The surface covered by the nanobody in this study was a patch of helices, loops and a little strand on the damage-inducible protein DinB from the Bacteroidota/Chlorobiota group. All structures and binding effects described here were predicted by computation, and none was measured.

Target sequence: MATEYFSRLYTYDNHVNRQVLAQLRQLGTVGEQSRNVFSHLLQAKKLWMWRMRGEDYRTLIVWPELSWEECELLIEENEQDWTKFIAGLDDVALDHEVAYTNSKGNQFSSPIREILTHVLIHGGYHRGQIASAVRRGGAEPLLTDYIAWTRGEV

Starting nanobody: QVQLQQSGGGLVQAGGSLRLSCAASGRTSRINSMGWFRQAPGKEREFVGGIILGGDYTTYADSVRGRFTISRDDAKATVYLQMNSLKPEDTAVYYCATAYYYGLKNFEDYVDIWGQGTQVTVSS

The two are predicted to dock like this:
């Protein structure tokens, strides 16, 4: 089942976001340099959930100034919302198109399958930026490779 | 923000037909799935069937498959339940329901708004 596969991928995504939060909090000033990007990563996931549910997502600040505590709460909120959303999907709904606007006001429509995939890739993109910043700051970034997770190594 | 108005129902002899209507008003852009439930006296509410709006995706409980059909009229923001070959066992209060999410799996857990209910009575 395609929806079952997405449930697995989102389990991975939730797991590595928690691990990254824990590392950034421990790294002091080095971790603080990435708080903006990490906040955005989490907020973008909420933005897509609100687009999917028809919420007033235009009120969301895409690059919020979140505390570490607020980041933790947002990880929990996102996990609950996306787990429930994916659990309720029928496979036939994956091709249903969701209409939305971007931050510039342009109108788009995308299949749910592509939105689910985008959220995962977008997370990976920003975790890559965070890993680079952690290394530049003199620390060893966490391993967050999906394939390593499938082997139980992360 | 969303209101549901049900109509149809009533008394019919076994073997007969009825059509139930569920008209949505208000902020209907949030509605992505609609469905029908029924509750017979002394029994738990059960799923009858549903539709994912924006496509022609429908599903039905086994007890009504082949006898009941869900359709819609977008101009009227209305969903219909056509009930054919009715049996006394179909006697119940029928509720329409709507949800934000795009699916019918475990639909009751996702319902946001319930209709007021309409009585269907099938005499033997």

Residues are numbered sequentially along each chain, without an antibody numbering scheme, and every swap was made in the nanobody. The starting sequence, which could not be placed reliably on DinB, served as the first working design.

The first variant combined R27Y in CDR1 with Y57K in CDR2, where neither original residue had an assignable contact. The modelled interface deteriorated, and the pair was dropped. The nanobody still lacked a dependable pose, so no structural reason could be given.

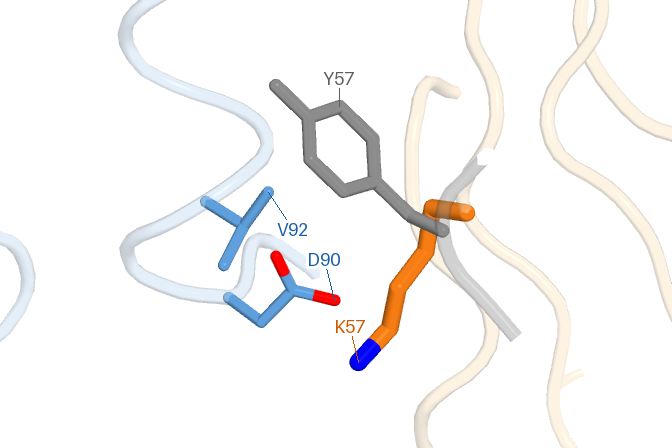
Y57K near target D90 and V92, with the old side chain in gray, the new one in orange and target residues in blue. The close-ups each come from a single predicted structure, whose polar contacts are dashed; only those that persist from model to model count as bonds in the text.

Y100S and G103A altered two CDR3 residues, likewise without known partners. The modelled interface improved greatly, and this variant became the working design. In the pose that emerged, S100 hydrogen-bonded to target R53 and A103 grazed target G88. A small polar residue may have fitted beside the arginine better than a ring, although the two swaps were not tested separately.

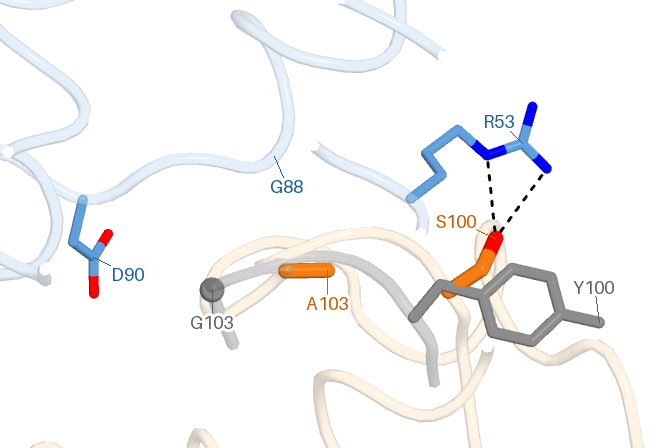
Y100S and G103A with target R53, G88 and D90.

Y101W and Y102H changed neighboring CDR3 tyrosines. Y101 had hydrogen-bonded to target R53 and packed against R53, K84 and F85; Y102 had bonded to the target's M52 backbone and rested against M52, F85, H96, V98 and I112. The pair was computed to be unfavorable. W101 kept the packing and reached target D81, while H102 retained only M52, F85 and I112. Both hydrogen bonds disappeared, a loss that new contacts from nanobody Y57 and K105 apparently could not offset.

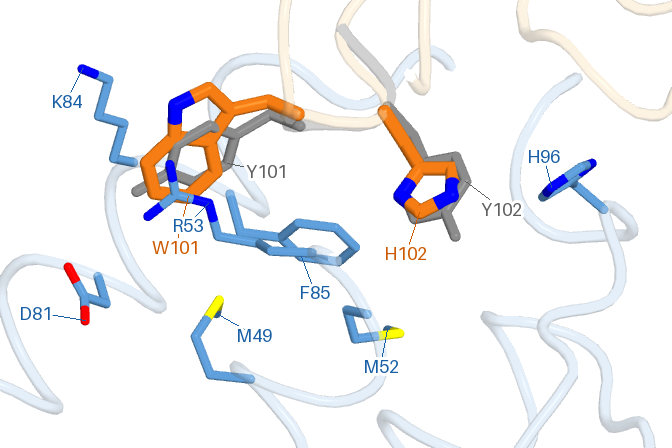
Y101W and Y102H with target M52, R53, D81, K84, F85 and H96.

S100F replaced the serine that bonded to target R53. The modelled interface deteriorated. Phenylalanine only brushed target M52 and R53, and nanobody Y101 and Y102 lost their hydrogen bonds as well, suggesting that a ring here disturbed its neighbors.

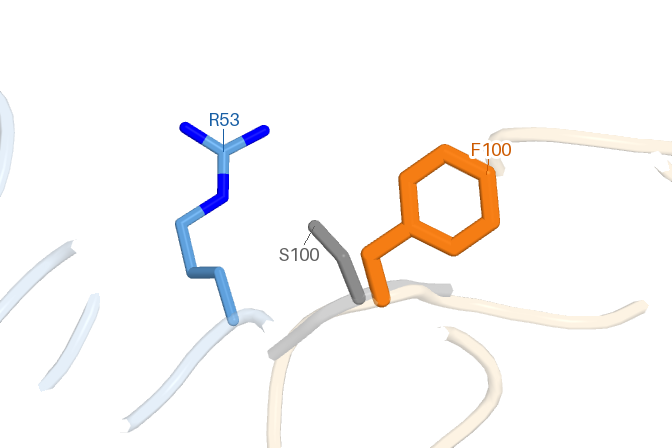
S100F beside target R53.

Y110G removed a CDR3 side chain from a residue that lay against target K84 and G88 and hydrogen-bonded to both backbones. The swap was computed to be strongly unfavorable. No reliable pose remained, so this tyrosine probably anchored the loop to the target helix.

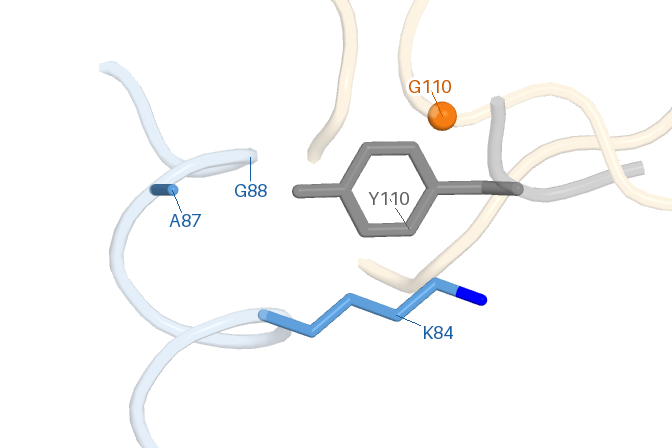
Y110G with target K84, A87 and G88.

Y102S shortened the residue that spanned target M52, F85, H96, V98 and I112. The modelled interface deteriorated severely, and the nanobody could no longer be placed with confidence. Serine offered a hydroxyl but presumably too little bulk to cover this largely nonpolar patch.

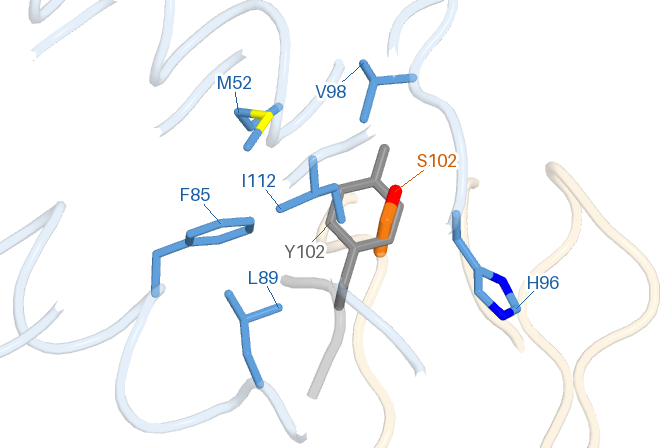
Y102S with target M52, F85, H96, V98 and I112.

Y102M changed the same tyrosine, together with L104G at a CDR3 leucine that packed on target D90 and shared a backbone hydrogen bond with G88. The computed effect was highly unfavorable, with no settled pose. Methionine may have substituted poorly for a flat ring, or glycine may have loosened the loop.

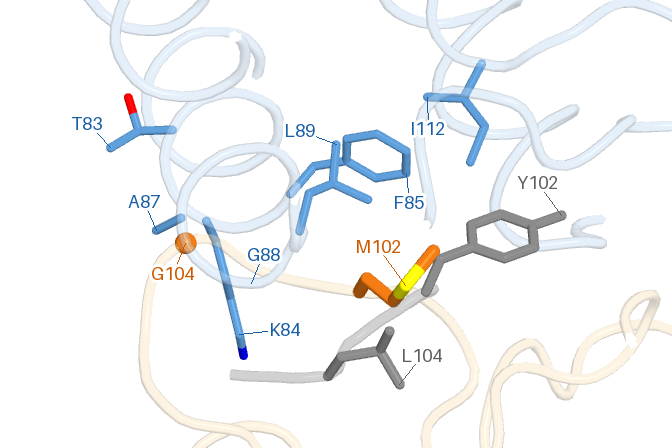
Y102M and L104G, overlaid on the earlier pose, with target F85, G88, L89 and I112.

L53A trimmed a CDR2 residue in light contact with target H96, while Y110K replaced the tyrosine lying on target K84 and G88. The modelled interface deteriorated sharply and lost its defined pose. Given the glycine result, losing Y110 was the likelier cause, and lysine could also have brought positive charge near target K84.

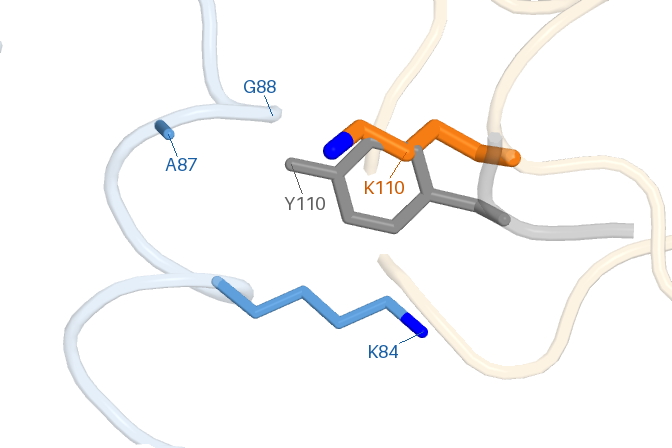
Y110K with target K84, A87 and G88.

Y101W, at the tyrosine bonded to target R53, was then paired with K105Y. This CDR3 lysine had packed on target G88 and hydrogen-bonded to the G88 and L89 backbones. The combination proved very unfavorable in the computation. W101 again packed without bonding to R53, and Y105 kept only the backbone bond to G88. Either loss could have contributed.

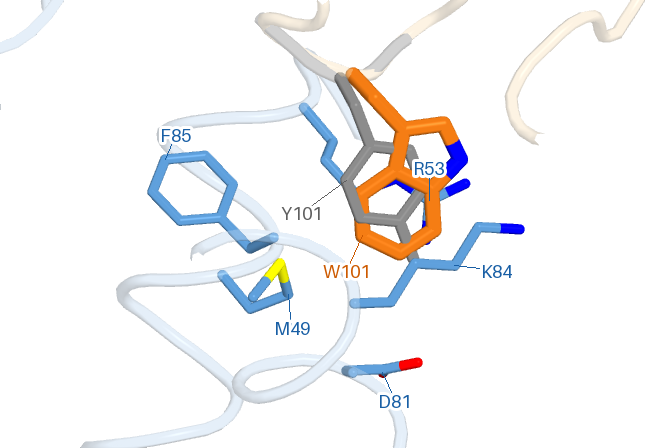
Y101W with target R53, D81, K84 and F85.

L53M and G55S changed two CDR2 residues that just reached target H96. The modelled interface improved, and both swaps entered the working design. The new residues touched H96 just as lightly, and nanobody L104 lost its backbone bond to target G88, so the contacts did not explain the gain.

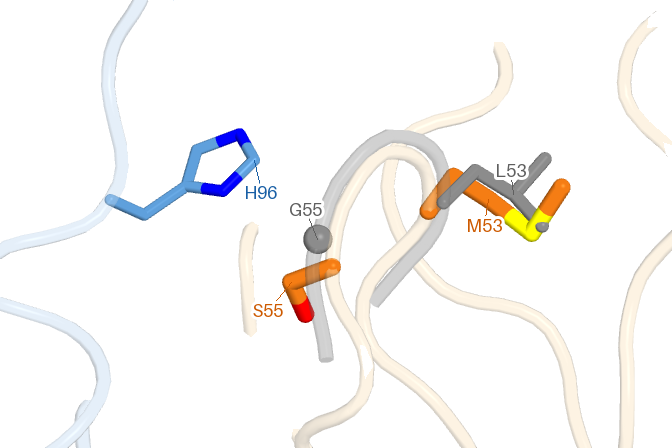
L53M and G55S near target H96.

Y102F removed the hydroxyl from the tyrosine bonded to the target's M52 backbone, and L104E put an acid in place of a leucine that now only skimmed target G88. Together they were computed to be strongly unfavorable. The pose became uncertain. Glutamate may have been repelled by target D90, so the hydroxyl alone could not be blamed.

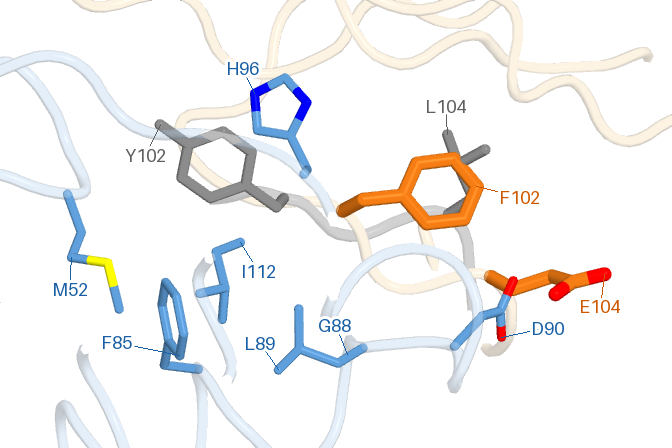
Y102F and L104E, overlaid on the earlier pose, with target M52, F85, G88 and D90.

S29L replaced a CDR1 serine bonded to the target's G54 backbone, and Y102Q replaced the ring on the nonpolar patch. A large deterioration of the modelled interface followed. L29 made no lasting contact, and nanobody R30 lost its salt bridge to target E55. Q102 preserved the bond to target M52 but none of the packing, suggesting that this bond could not stand in for the ring.

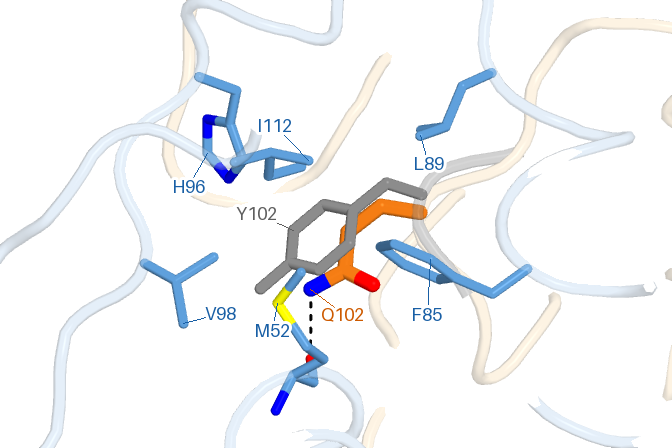
Y102Q with target M52, F85, H96, V98 and I112.

S55G restored the glycine near target H96, while S100F again replaced the serine bonded to and packed against target R53. The variant was computed to be markedly unfavorable. G55 still grazed H96, but F100 made only glancing contacts, and nanobody S29, Y101 and Y102 lost hydrogen bonds. The damage resembled that from S100F alone, although the reversion may have added to it.

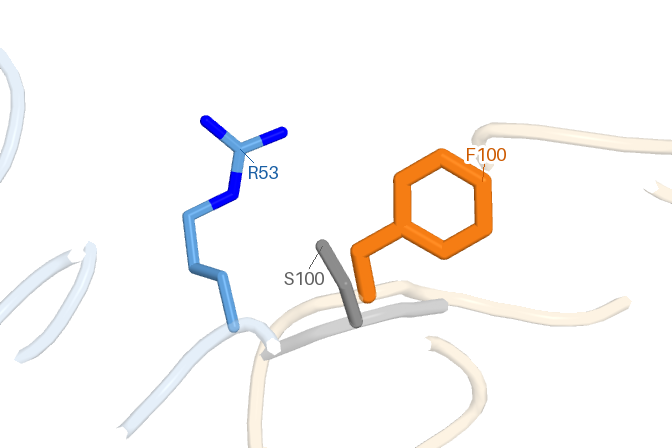
S100F next to target R53.

S55A changed the same lightly contacting serine, and Y101R replaced the tyrosine lying on target R53, K84 and F85. The modelled interface deteriorated greatly, leaving no trustworthy pose. An arginine facing two basic target residues was a plausible cause, though its effect was not isolated.

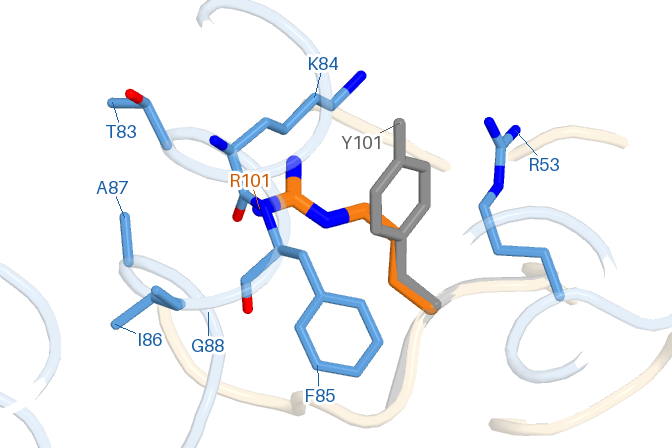
Y101R, overlaid on the earlier pose, with target R53, K84 and F85.

L104I exchanged the leucine skimming target G88 for its isomer. The swap was computed to be favorable and joined the working design. I104 packed on target D90, and both it and nanobody K105 formed backbone hydrogen bonds with target G88. Branching close to the backbone may have steadied this stretch, outweighing the loss of nanobody Y102's bond to M52 and packing on F85, and of A103's contact with G88.

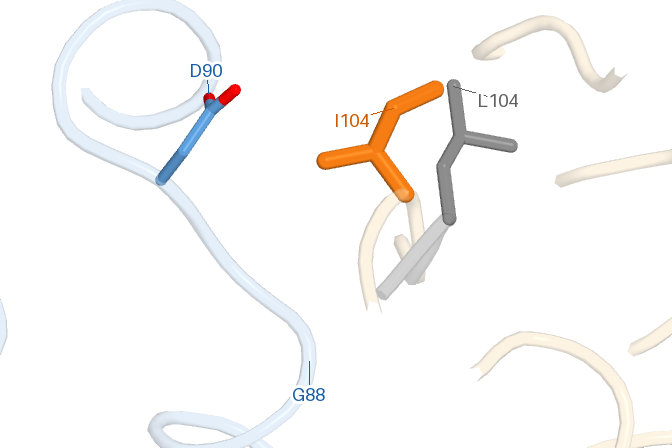
L104I with target G88 and D90.

Y101H put a smaller ring in place of the tyrosine that bonded to target R53 and packed on R53, K84 and F85. The modelled interface deteriorated steeply. Histidine lost the hydrogen bond and the K84 contact, and nanobody I104 and K105 lost their backbone bonds to target G88, although Y102 recovered its contacts. The site appeared to need tyrosine's reach and hydroxyl.

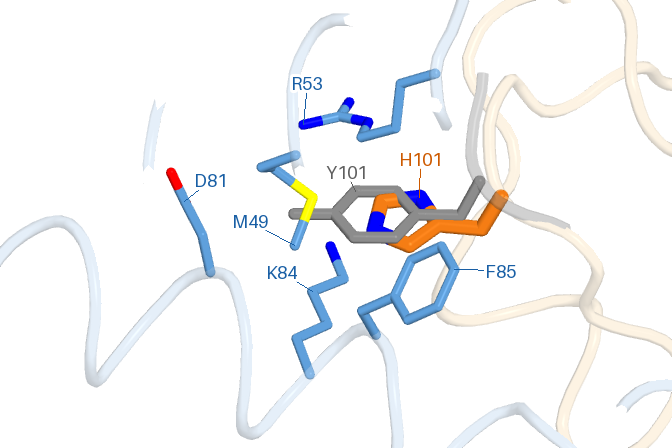
Y101H with target R53, D81, K84 and F85.

Y57W and Y110W enlarged two tyrosines. Y57 had hydrogen-bonded to target D90 and packed on D90 and V92, while Y110 had bonded to the target's K84 and G88 backbones. The computed outcome was strongly unfavorable. W57 kept only V92, and W110 added packing on target A87 but lost both bonds; nanobody I104 and K105 also lost their backbone bonds to G88. Larger rings apparently could not replace well-placed hydroxyls, though each swap's share was unknown.

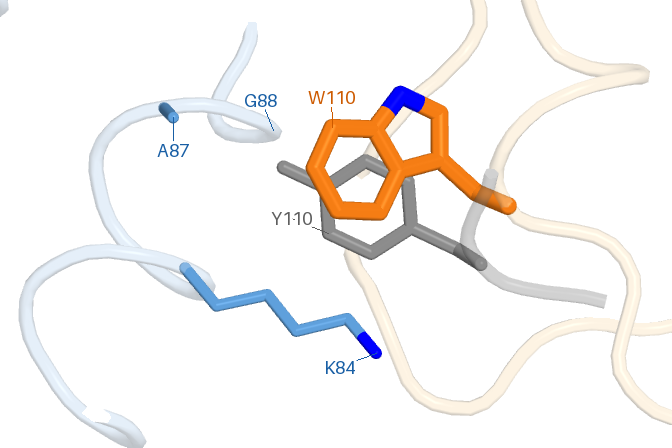
Y110W with target K84, A87 and G88.

The best design overall carried L53M, G55S, Y100S, G103A and L104I. Its modelled interface was confidently placed and greatly improved over the start.

Final nanobody: QVQLQQSGGGLVQAGGSLRLSCAASGRTSRINSMGWFRQAPGKEREFVGGIIMGSDYTTYADSVRGRFTISRDDAKATVYLQMNSLKPEDTAVYYCATASYYAIKNFEDYVDIWGQGTQVTVSS

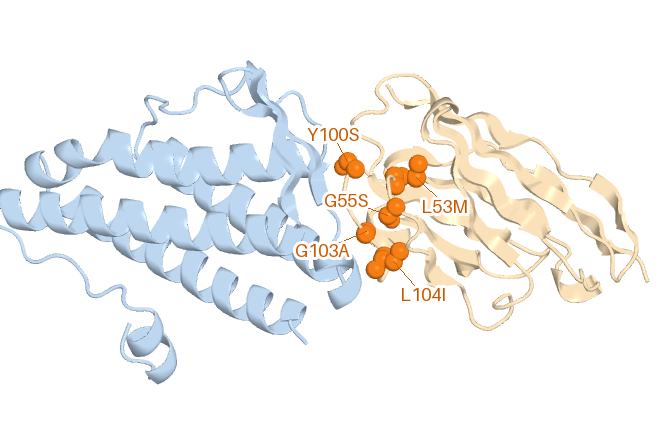
The final complex, with the target in pale blue, the nanobody in pale orange and side chains differing from the start as orange spheres.

The predictions favored an interface carried mainly by three CDR3 tyrosines: Y101 against target R53, K84 and F85, Y102 over target M52, H96, V98 and I112, and Y110 bonded to the target's K84 and G88 backbones. They also favored a small polar residue at nanobody position 100 beside target R53, and isoleucine at 104 followed by lysine at 105 along target G88 to D90. Around this core, nanobody Y57 bonded to target D90, S29 and N32 bonded to the target backbone, and R27 and R30 formed salt bridges with target E55. Methionine at nanobody position 53 and serine at 55 were preferred as a pair, for unclear reasons.

The predictions argued against a ring at position 100 and against shrinking any of the three core tyrosines. Less certainly, because those swaps came in pairs, they also argued against trading tyrosine for tryptophan, placing positive charge near target R53 and K84, or placing an acid near target D90.